# Designing a minibinder for a PaREP1 family protein

The target is a PaREP1 family protein from Thermoprotei.

Target sequence: MNIIVAEELTKPWIDMKKYQEDRLKEAWYEADLAERLMNDGLLRNAAGKAYQAVKAYVAAVAVNFRPQLAKYFPGKKKISPSKEVEKVDWIIAIMPSSKLRKVVAIIGDDQLRLLTEIALDLHEFQYNGFDKDSEVSRYDSEEFVKKDILYIVNFIKSKVKG

Starting binder: MLELNFGGFDIEVSDDDGVRRFSANKEGDFYVVFVDTDEHRYRIRVKSLDDVEELRSLFIESSEDVDESIQQ

Computed backbone of the complex, before any changes:
């Protein structure tokens, strides 16, 4: 294995402010990558990166709403045999897709809720592509996949400096 | 626990540390890999896709609920 460079990035329970800064940078990176992949015609990969950009961005925003989130994510999460962290901090760190809608609903930002619904549709498209029978796929043409990817990309890049 | 030492930097791989995200993207002549576990977050730059697959095998071998994104 040829590793050129490696680094460890922080977690919310180590340095919450640095974690937020890092996740904003990751959101921009993933959004930019989504745009590049889309321009190369790799729409399923681009959709996946747009989805990842939204998860990173929501995780960063969630830092500012930790007190509100803590009310709905009480208790501890065991992360190793000898270590537990607050459940809310684990949610902010991992941002599980099954909890993404709940997180943005608690934050209460209508644009972020819209962004999240689009991201989850793109996540489905990443794995399933266009549905030949049109019963499962939310997308029936490349035009509307590209519109949704660009919506996310433009939103993220307007909120986060590259 | 397995520790991989690369130029004085240790990467910890443990069966007890759940892997939650594995992301790899080609950047010019190398790949950038993000690995999120319950305990750690790593950003790793490797030379080849074979190196990406070796990392994936080390981290994901026992994991079932991993958010994967590998772009060649």
């Amino acid at each position: 294995m040829n590793i050129i460079v490696a680094e460890e990035l922080t977690k919310p329970w180590i340095d919450m402010k640095k974690y937020q800064e890092d996740r904003l940078k990751e959101a921009w990176y993933e959004a930019d990558l989504a745009e590049r992949l889309m321009n190369d015609g790799l729409l399923r990969n681009a959709a996946g990166k747009a989805y990842q950009a939204v998860k990173a961005y929501v995780a960063a925003v969630a830092v500012n709403f930790r007190p509100q989130l803590a009310k709905y994510f009480p208790g501890k999460k065991k992360i190793s045999p000898s270590k537990e962290v607050e459940k809310v901090d684990w949610i902010i760190a991992i941002m599980p897709s099954s909890k993404l809608r709940k997180v943005v609903a608690i934050i209460g930002d209508d644009q972020l809720r819209l962004l999240t619904e689009i991201a989850l549709d793109l996540h489905e498209f990443q794995y399933n592509g266009f549905d030949k029978d049109s019963e499962v796929s939310r997308y029936d043409s490349e035009e509307f996949v590209k519109k949704d990817i660009l919506y996310i990309v433009n939103f993220i890049k307007s909120k986060v400096k590259g | 626990m397995l520790e991989l030492n690369f130029g004085g930097f240790d990467i910890e791989v443990s069966d007890d540390d759940g892997v939650r995200r594995f992301s790899a993207n080609k950047e010019g002549d190398f790949y950038v890999v993000f690995v999120d576990t319950d305990e750690h977050r790593y950003r790793i730059r490797v030379k080849s896709l074979d190196d990406v697959e070796e990392l994936r095998s080390l981290f994901i071998e026992s994991s079932e609920d991993v958010d994967e994104s590998i772009q060649q």

Every structure and outcome here is a prediction, and none rests on a binding measurement.

## The paired strands and their neighbours

Problem: Binder R43 pairs backbones and forms a salt bridge with target E7, while binder E54 rests against target M1. What do R43K and E54F do?

Solution: Predicted affinity is essentially unchanged, so the starting design remains the incumbent. K43 loses the salt bridge but keeps the backbone pairing and packs against target E7 and L9. F54 still touches M1. Backbone pairing does not depend on charge, which may explain the tolerance.

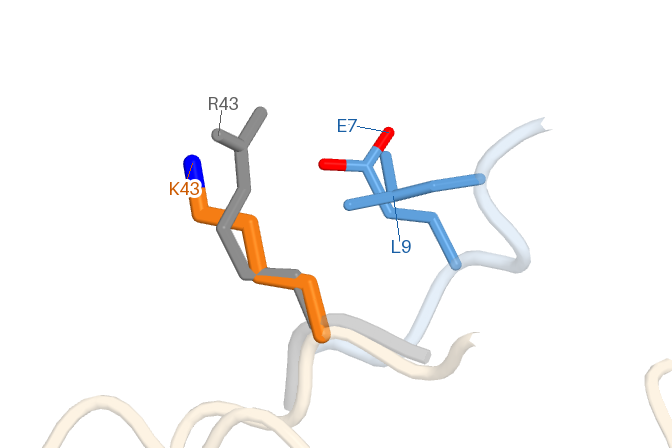
R43K beside target E7 and L9, with the old side chain gray, the new one orange and target residues blue. Here and below, any dashes link polar atoms that lie close in one sampled model; the discussion ignores those that don't recur across predictions.

Problem: Binder F6 packs against target I3, and binder N25 touches target L33 and hydrogen-bonds to K49. How does a variant with F6Y and N25S fare?

Solution: It ties with the incumbent in silico. Y6 has no steady contact, and the shorter S25 keeps only L33. The binder shifts, pulling its F9 off the target, while its D10 gains a salt bridge to target K49, possibly offsetting the losses.

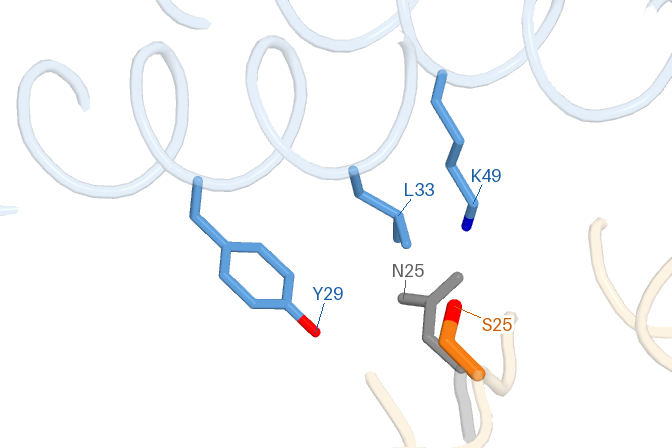
N25S with target Y29, L33 and K49.

Problem: Binder S23 hydrogen-bonds to target K49. Binder R41 pairs backbones with target L9, packs against L9, K11 and Y19, and forms a salt bridge with E26. What follows from S23F and R41F?

Solution: The modelled interface deteriorates sharply. In a shifted pose, F23 lies against target E30 and F41 retains only L9. Losing arginine's reach to Y19 and E26 is a plausible cause, though a bulky ring replacing serine could also contribute.

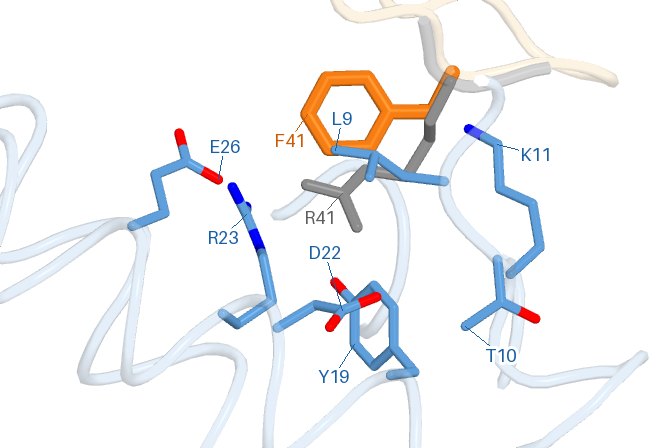
R41F with target residues including L9, Y19 and E26.

Problem: Binder H40 packs against and hydrogen-bonds to target E8, while binder E68 grazes target Q126 and Y127. Do H40R and E68D matter?

Solution: They are expected to make little difference. R40 forms a salt bridge with E8, apparently a fair exchange for histidine's contacts. D68 makes no lasting contact, but there was little to lose.

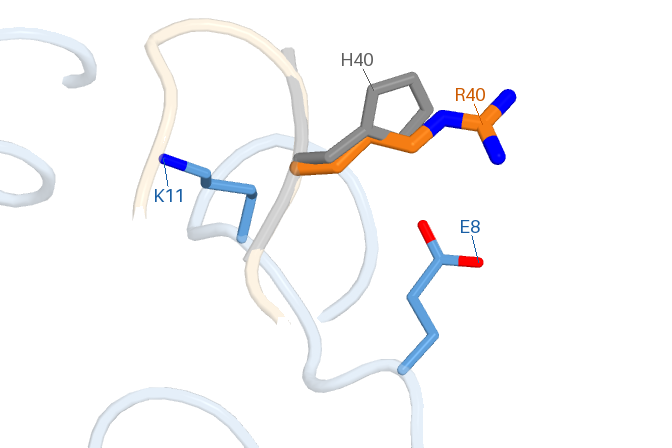
H40R near target E8 and K11.

Problem: Binder R45 pairs backbones with target I4 and V5 and packs against both. Binder Q71 touches target L37. What happens with R45I and Q71T?

Solution: This variant is expected to enhance affinity and becomes the incumbent, carrying both mutations forward. I45 keeps the same contacts, and T71 touches target N45 as well as L37. Both new residues are β-branched, which suits strands, and isoleucine is a natural partner for nonpolar I4 and V5. Either mutation could account for the gain.

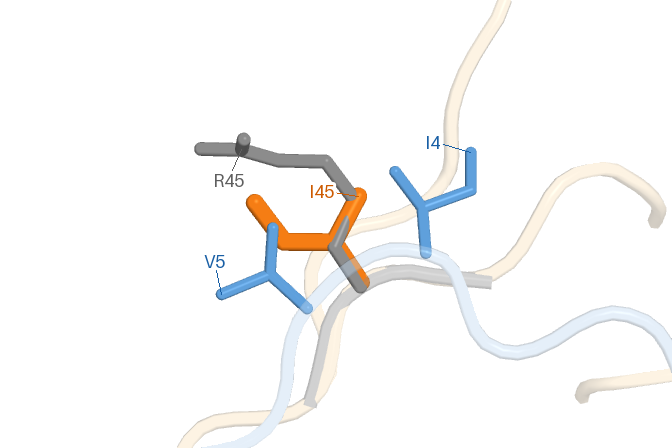
R45I alongside target I4 and V5.

Problem: Binder F6 sits against target I3, and binder I45 against target I4 and V5. What is the effect of F6L with the reversal I45R?

Solution: The pair is predicted to destabilize the complex. The pose shifts, L6 loses I3, and R45 keeps its backbone bonds without the packing. Since F6Y also lost I3 at no evident cost, suspicion falls on position 45, although it is not tested alone.

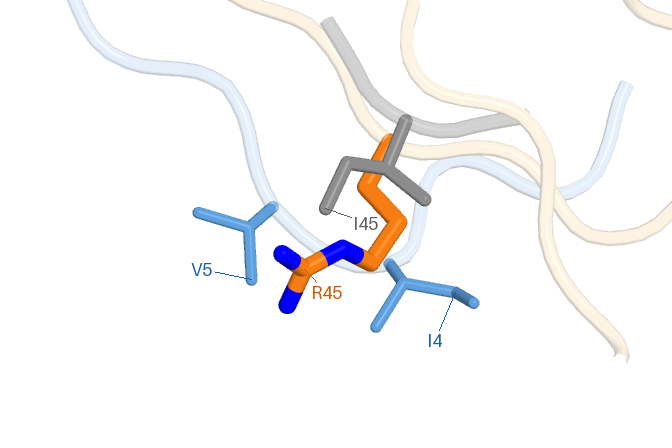
I45R alongside target I4 and V5.

## The charged patches

Problem: Binder D67 hydrogen-bonds to target Y51 and Q52 and forms a salt bridge with K55. Binder S69 hydrogen-bonds to target K49. How do D67E and S69D compare?

Solution: The variant outperforms the incumbent in silico and replaces it, so both mutations stay. E67 preserves the aspartate's contacts, while D69 packs against K49 and forms a salt bridge with it. Giving this lysine an acidic partner probably helps, though the longer reach of E67 may matter too.

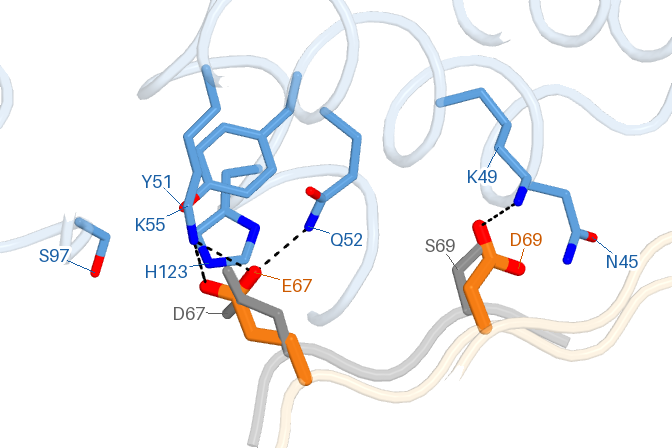
D67E and S69D with target residues including K49, Y51, Q52 and K55.

Problem: Binder R41 has a salt bridge to target E26, and binder E67 has one to target K55. What comes of swapping the charges with R41E and E67R?

Solution: The swap is expected to reduce affinity severely. No reliable pose emerges, so the new contacts are unknown. In the incumbent's arrangement, each new side chain would face a like charge, making repulsion a likely explanation.

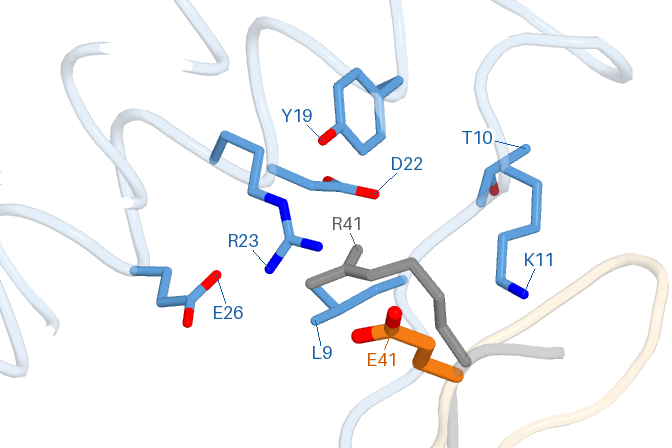
R41E with target residues including L9, R23 and E26.

## Around target I94 and the N-terminal strand

Problem: Binder R20 packs against target I94, close to the like-charged K77. Binder E68 just brushes target Q126. What do R20Y and E68V bring?

Solution: They are expected to hurt. Neither new residue holds a steady contact, and the binder moves, detaching its F6 and F9. Tyrosine removes a possible repulsion but loses I94, perhaps because a rigid ring cannot follow arginine's flexible path.

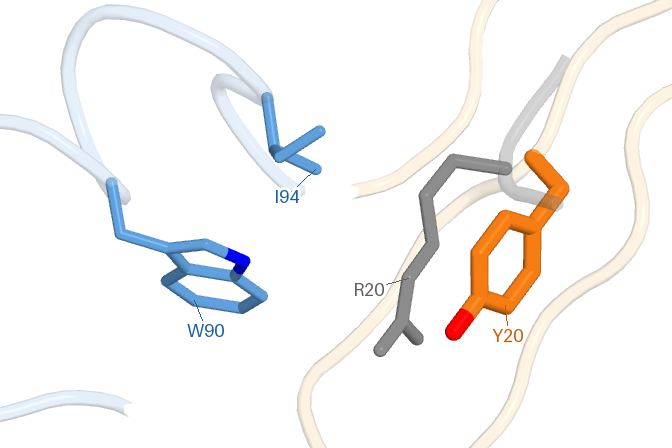
R20Y near target W90 and I94.

Problem: Binder F9 covers target A6, E7 and E8, and binder Y42 also touches E8. How does the interface respond to F9L and Y42F?

Solution: The modelled interface holds level, and the incumbent stays. L9 still packs against A6 and E7, and F42 against E8. Nonpolar bulk appears sufficient here, with no evident need for tyrosine's hydroxyl.

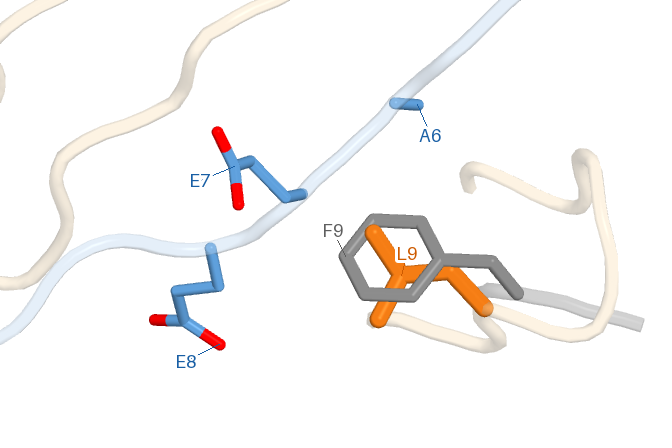
F9L beside target A6, E7 and E8.

Problem: With binder F9 on target A6 to E8 and binder R20 on target I94, what does combining F9L and R20Y do?

Solution: This combination underperforms in silico. The binder repositions, leaving L9 barely in reach of target K49 and Y20 without a steady partner. F9L was tolerated alongside Y42F, so R20Y is the likelier cause.

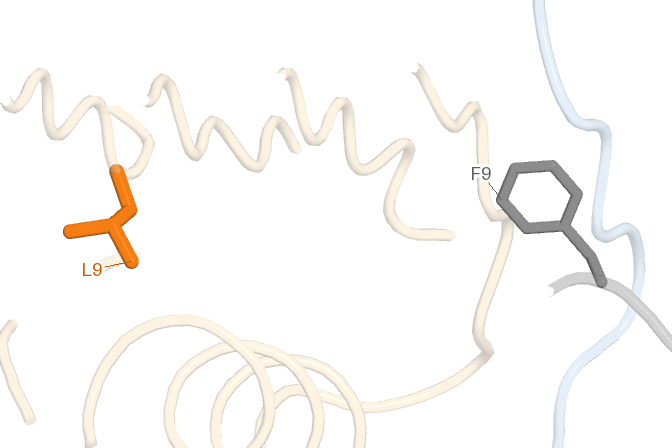
F9L, with the old binder laid onto the new pose and no target residue close enough to draw.

Problem: Binder V46 packs against target I3, and binder R20 against target I94. What about R20Y together with V46A?

Solution: Predicted affinity falls steeply. The pose shifts, Y20 again finds no stable contact, and A46 only skims target N2 and I3. The drop exceeds those of the other R20Y variants, suggesting that valine's bulk matters, either against I3 or within the binder's own fold.

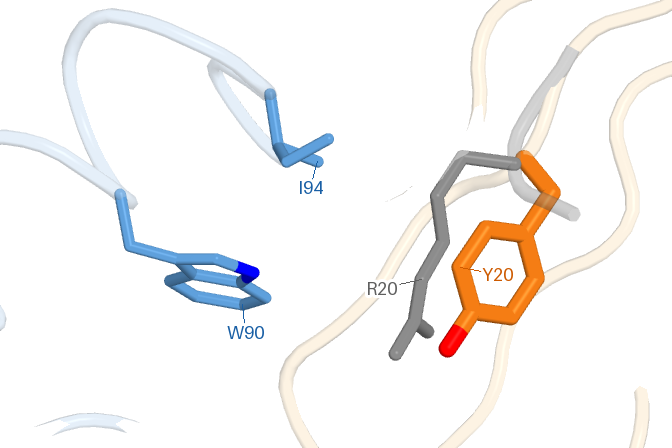
R20Y with target W90 and I94.

## Along the binder's fifth and sixth strands

Problem: Binder D38, in the loop before the fifth strand, touches target I79 and hydrogen-bonds to K11 and W90. Binder R41 spans target L9, Y19 and E26. What results from D38V and R41W?

Solution: No clear change in affinity is predicted, and neither mutation is kept. In a shifted pose, V38 retains only I79. W41 keeps the backbone pairing and spreads across target L9, Y19, D22, R23 and E26. Broad packing may replace the salt bridge, something the smaller F41 did not achieve.

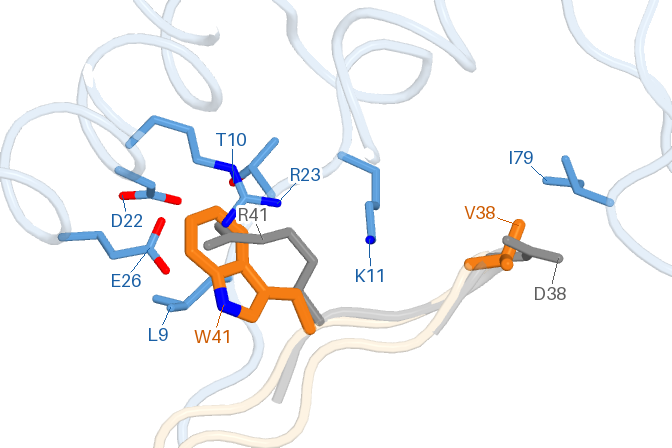
R41W and D38V with target residues including L9, D22, R23, E26 and I79.

Problem: Binder H40 hydrogen-bonds to target E8 and K11, and binder T71 packs against target L37 and N45. Where do H40R and the reversal T71Q lead?

Solution: The variant matches the incumbent in silico without displacing it. R40 again forms a salt bridge with E8, while Q71 scarcely reaches L37. This hints that the earlier gain owed more to I45 than to T71, although R40 could be masking a loss.

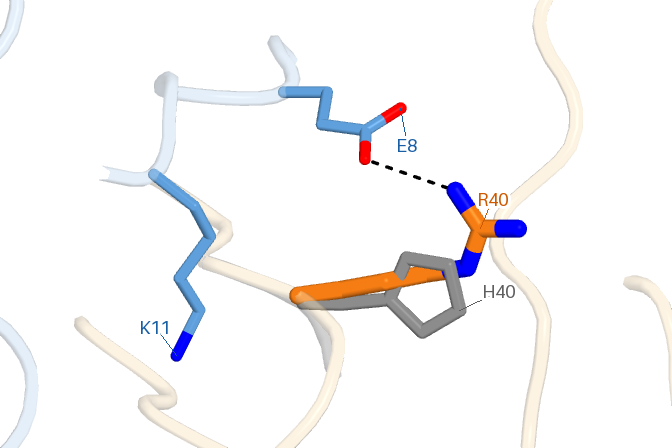
H40R beside target E8 and K11.

Problem: Binder K47 lightly touches target N2 and I4, while binder E67 engages target Y51, Q52 and K55. How do K47P and E67Y perform?

Solution: The modelled interface deteriorates. P47 packs against N2 and I4, but Y67 merely leans on Q52, without the hydrogen bonds or salt bridge. Losing the acid is a likely cause, though proline may also constrain the loop unfavorably.

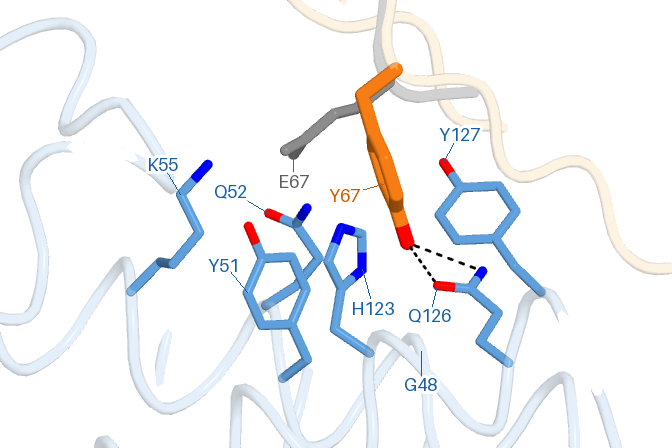
E67Y with target residues including Y51, Q52 and K55.

Problem: Binder R41 reaches target Y19 and E26, and binder D69 forms a salt bridge with target K49. What changes with R41Q and D69E?

Solution: Together they are expected to reduce affinity. E69 keeps the salt bridge and adds a hydrogen bond to target Q126, whereas Q41 holds only L9. As with phenylalanine, lost reach at position 41 seems the better explanation.

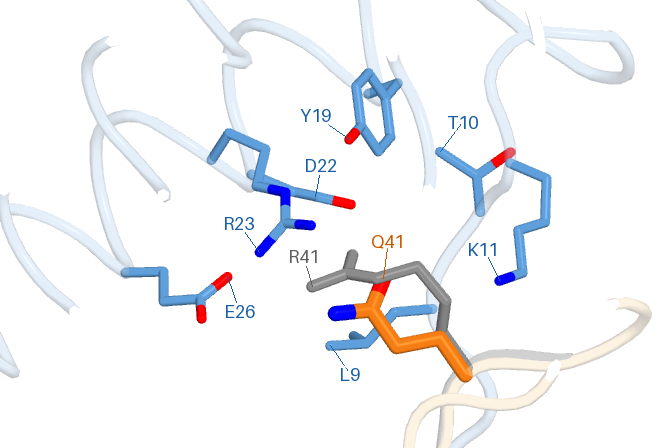
R41Q with target residues including L9, Y19 and E26.

Problem: Binder I45 lies against target I4 and V5, and binder E54 against target M1. What do I45M and E54Y offer?

Solution: The pair is expected neither to help nor to hurt, leaving the incumbent in place. M45 keeps the backbone pairing and packs against I4, though no longer V5. Y54 still touches M1. Another nonpolar residue seems adequate at 45, and position 54 appears permissive.

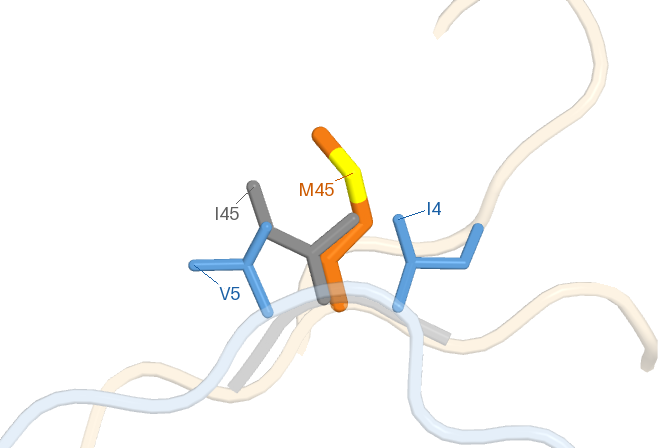
I45M alongside target I4 and V5.

## The whole interface

The best design carries R45I, D67E, S69D and Q71T. It far outperforms the starting binder in silico, and its interface is modelled with confidence.

Final binder: MLELNFGGFDIEVSDDDGVRRFSANKEGDFYVVFVDTDEHRYRIIVKSLDDVEELRSLFIESSEDVEEDITQ

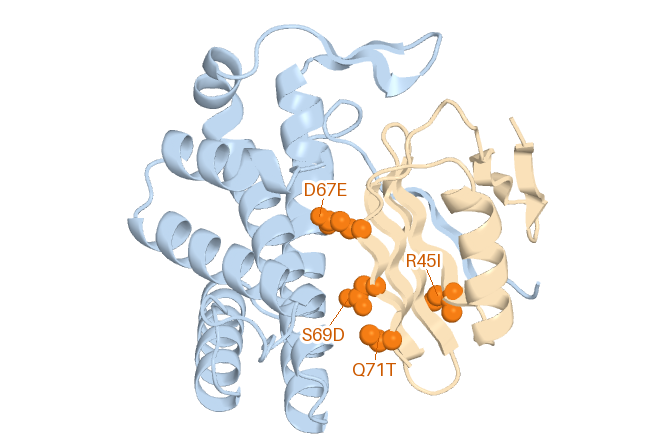
The final complex, with the target pale blue, the binder pale orange and side chains that differ from the start as orange spheres.

The predictions favor a binder strand that pairs backbones with the target's N-terminal strand through positions 41, 43 and 45. They prefer a nonpolar side chain at 45, facing target I4 and V5, and valine's bulk at 46, against target I3. Position 41 appears to need a large residue, arginine or tryptophan, that reaches target Y19 and E26.

On the target's helices, the predictions favor acids at binder positions 67 and 69, opposite target K55 and K49, and arginine at 20, against target I94. Binder positions 40, 42, 43 and 54 tolerate the substitutions tried.

Because the mutations came in pairs, individual effects remain inferences. With that caution, the predictions argue against reversing the charges at 41 and 67, placing phenylalanine or glutamine at 41, placing tyrosine at 20 or 67, restoring arginine at 45, and trimming 46 to alanine.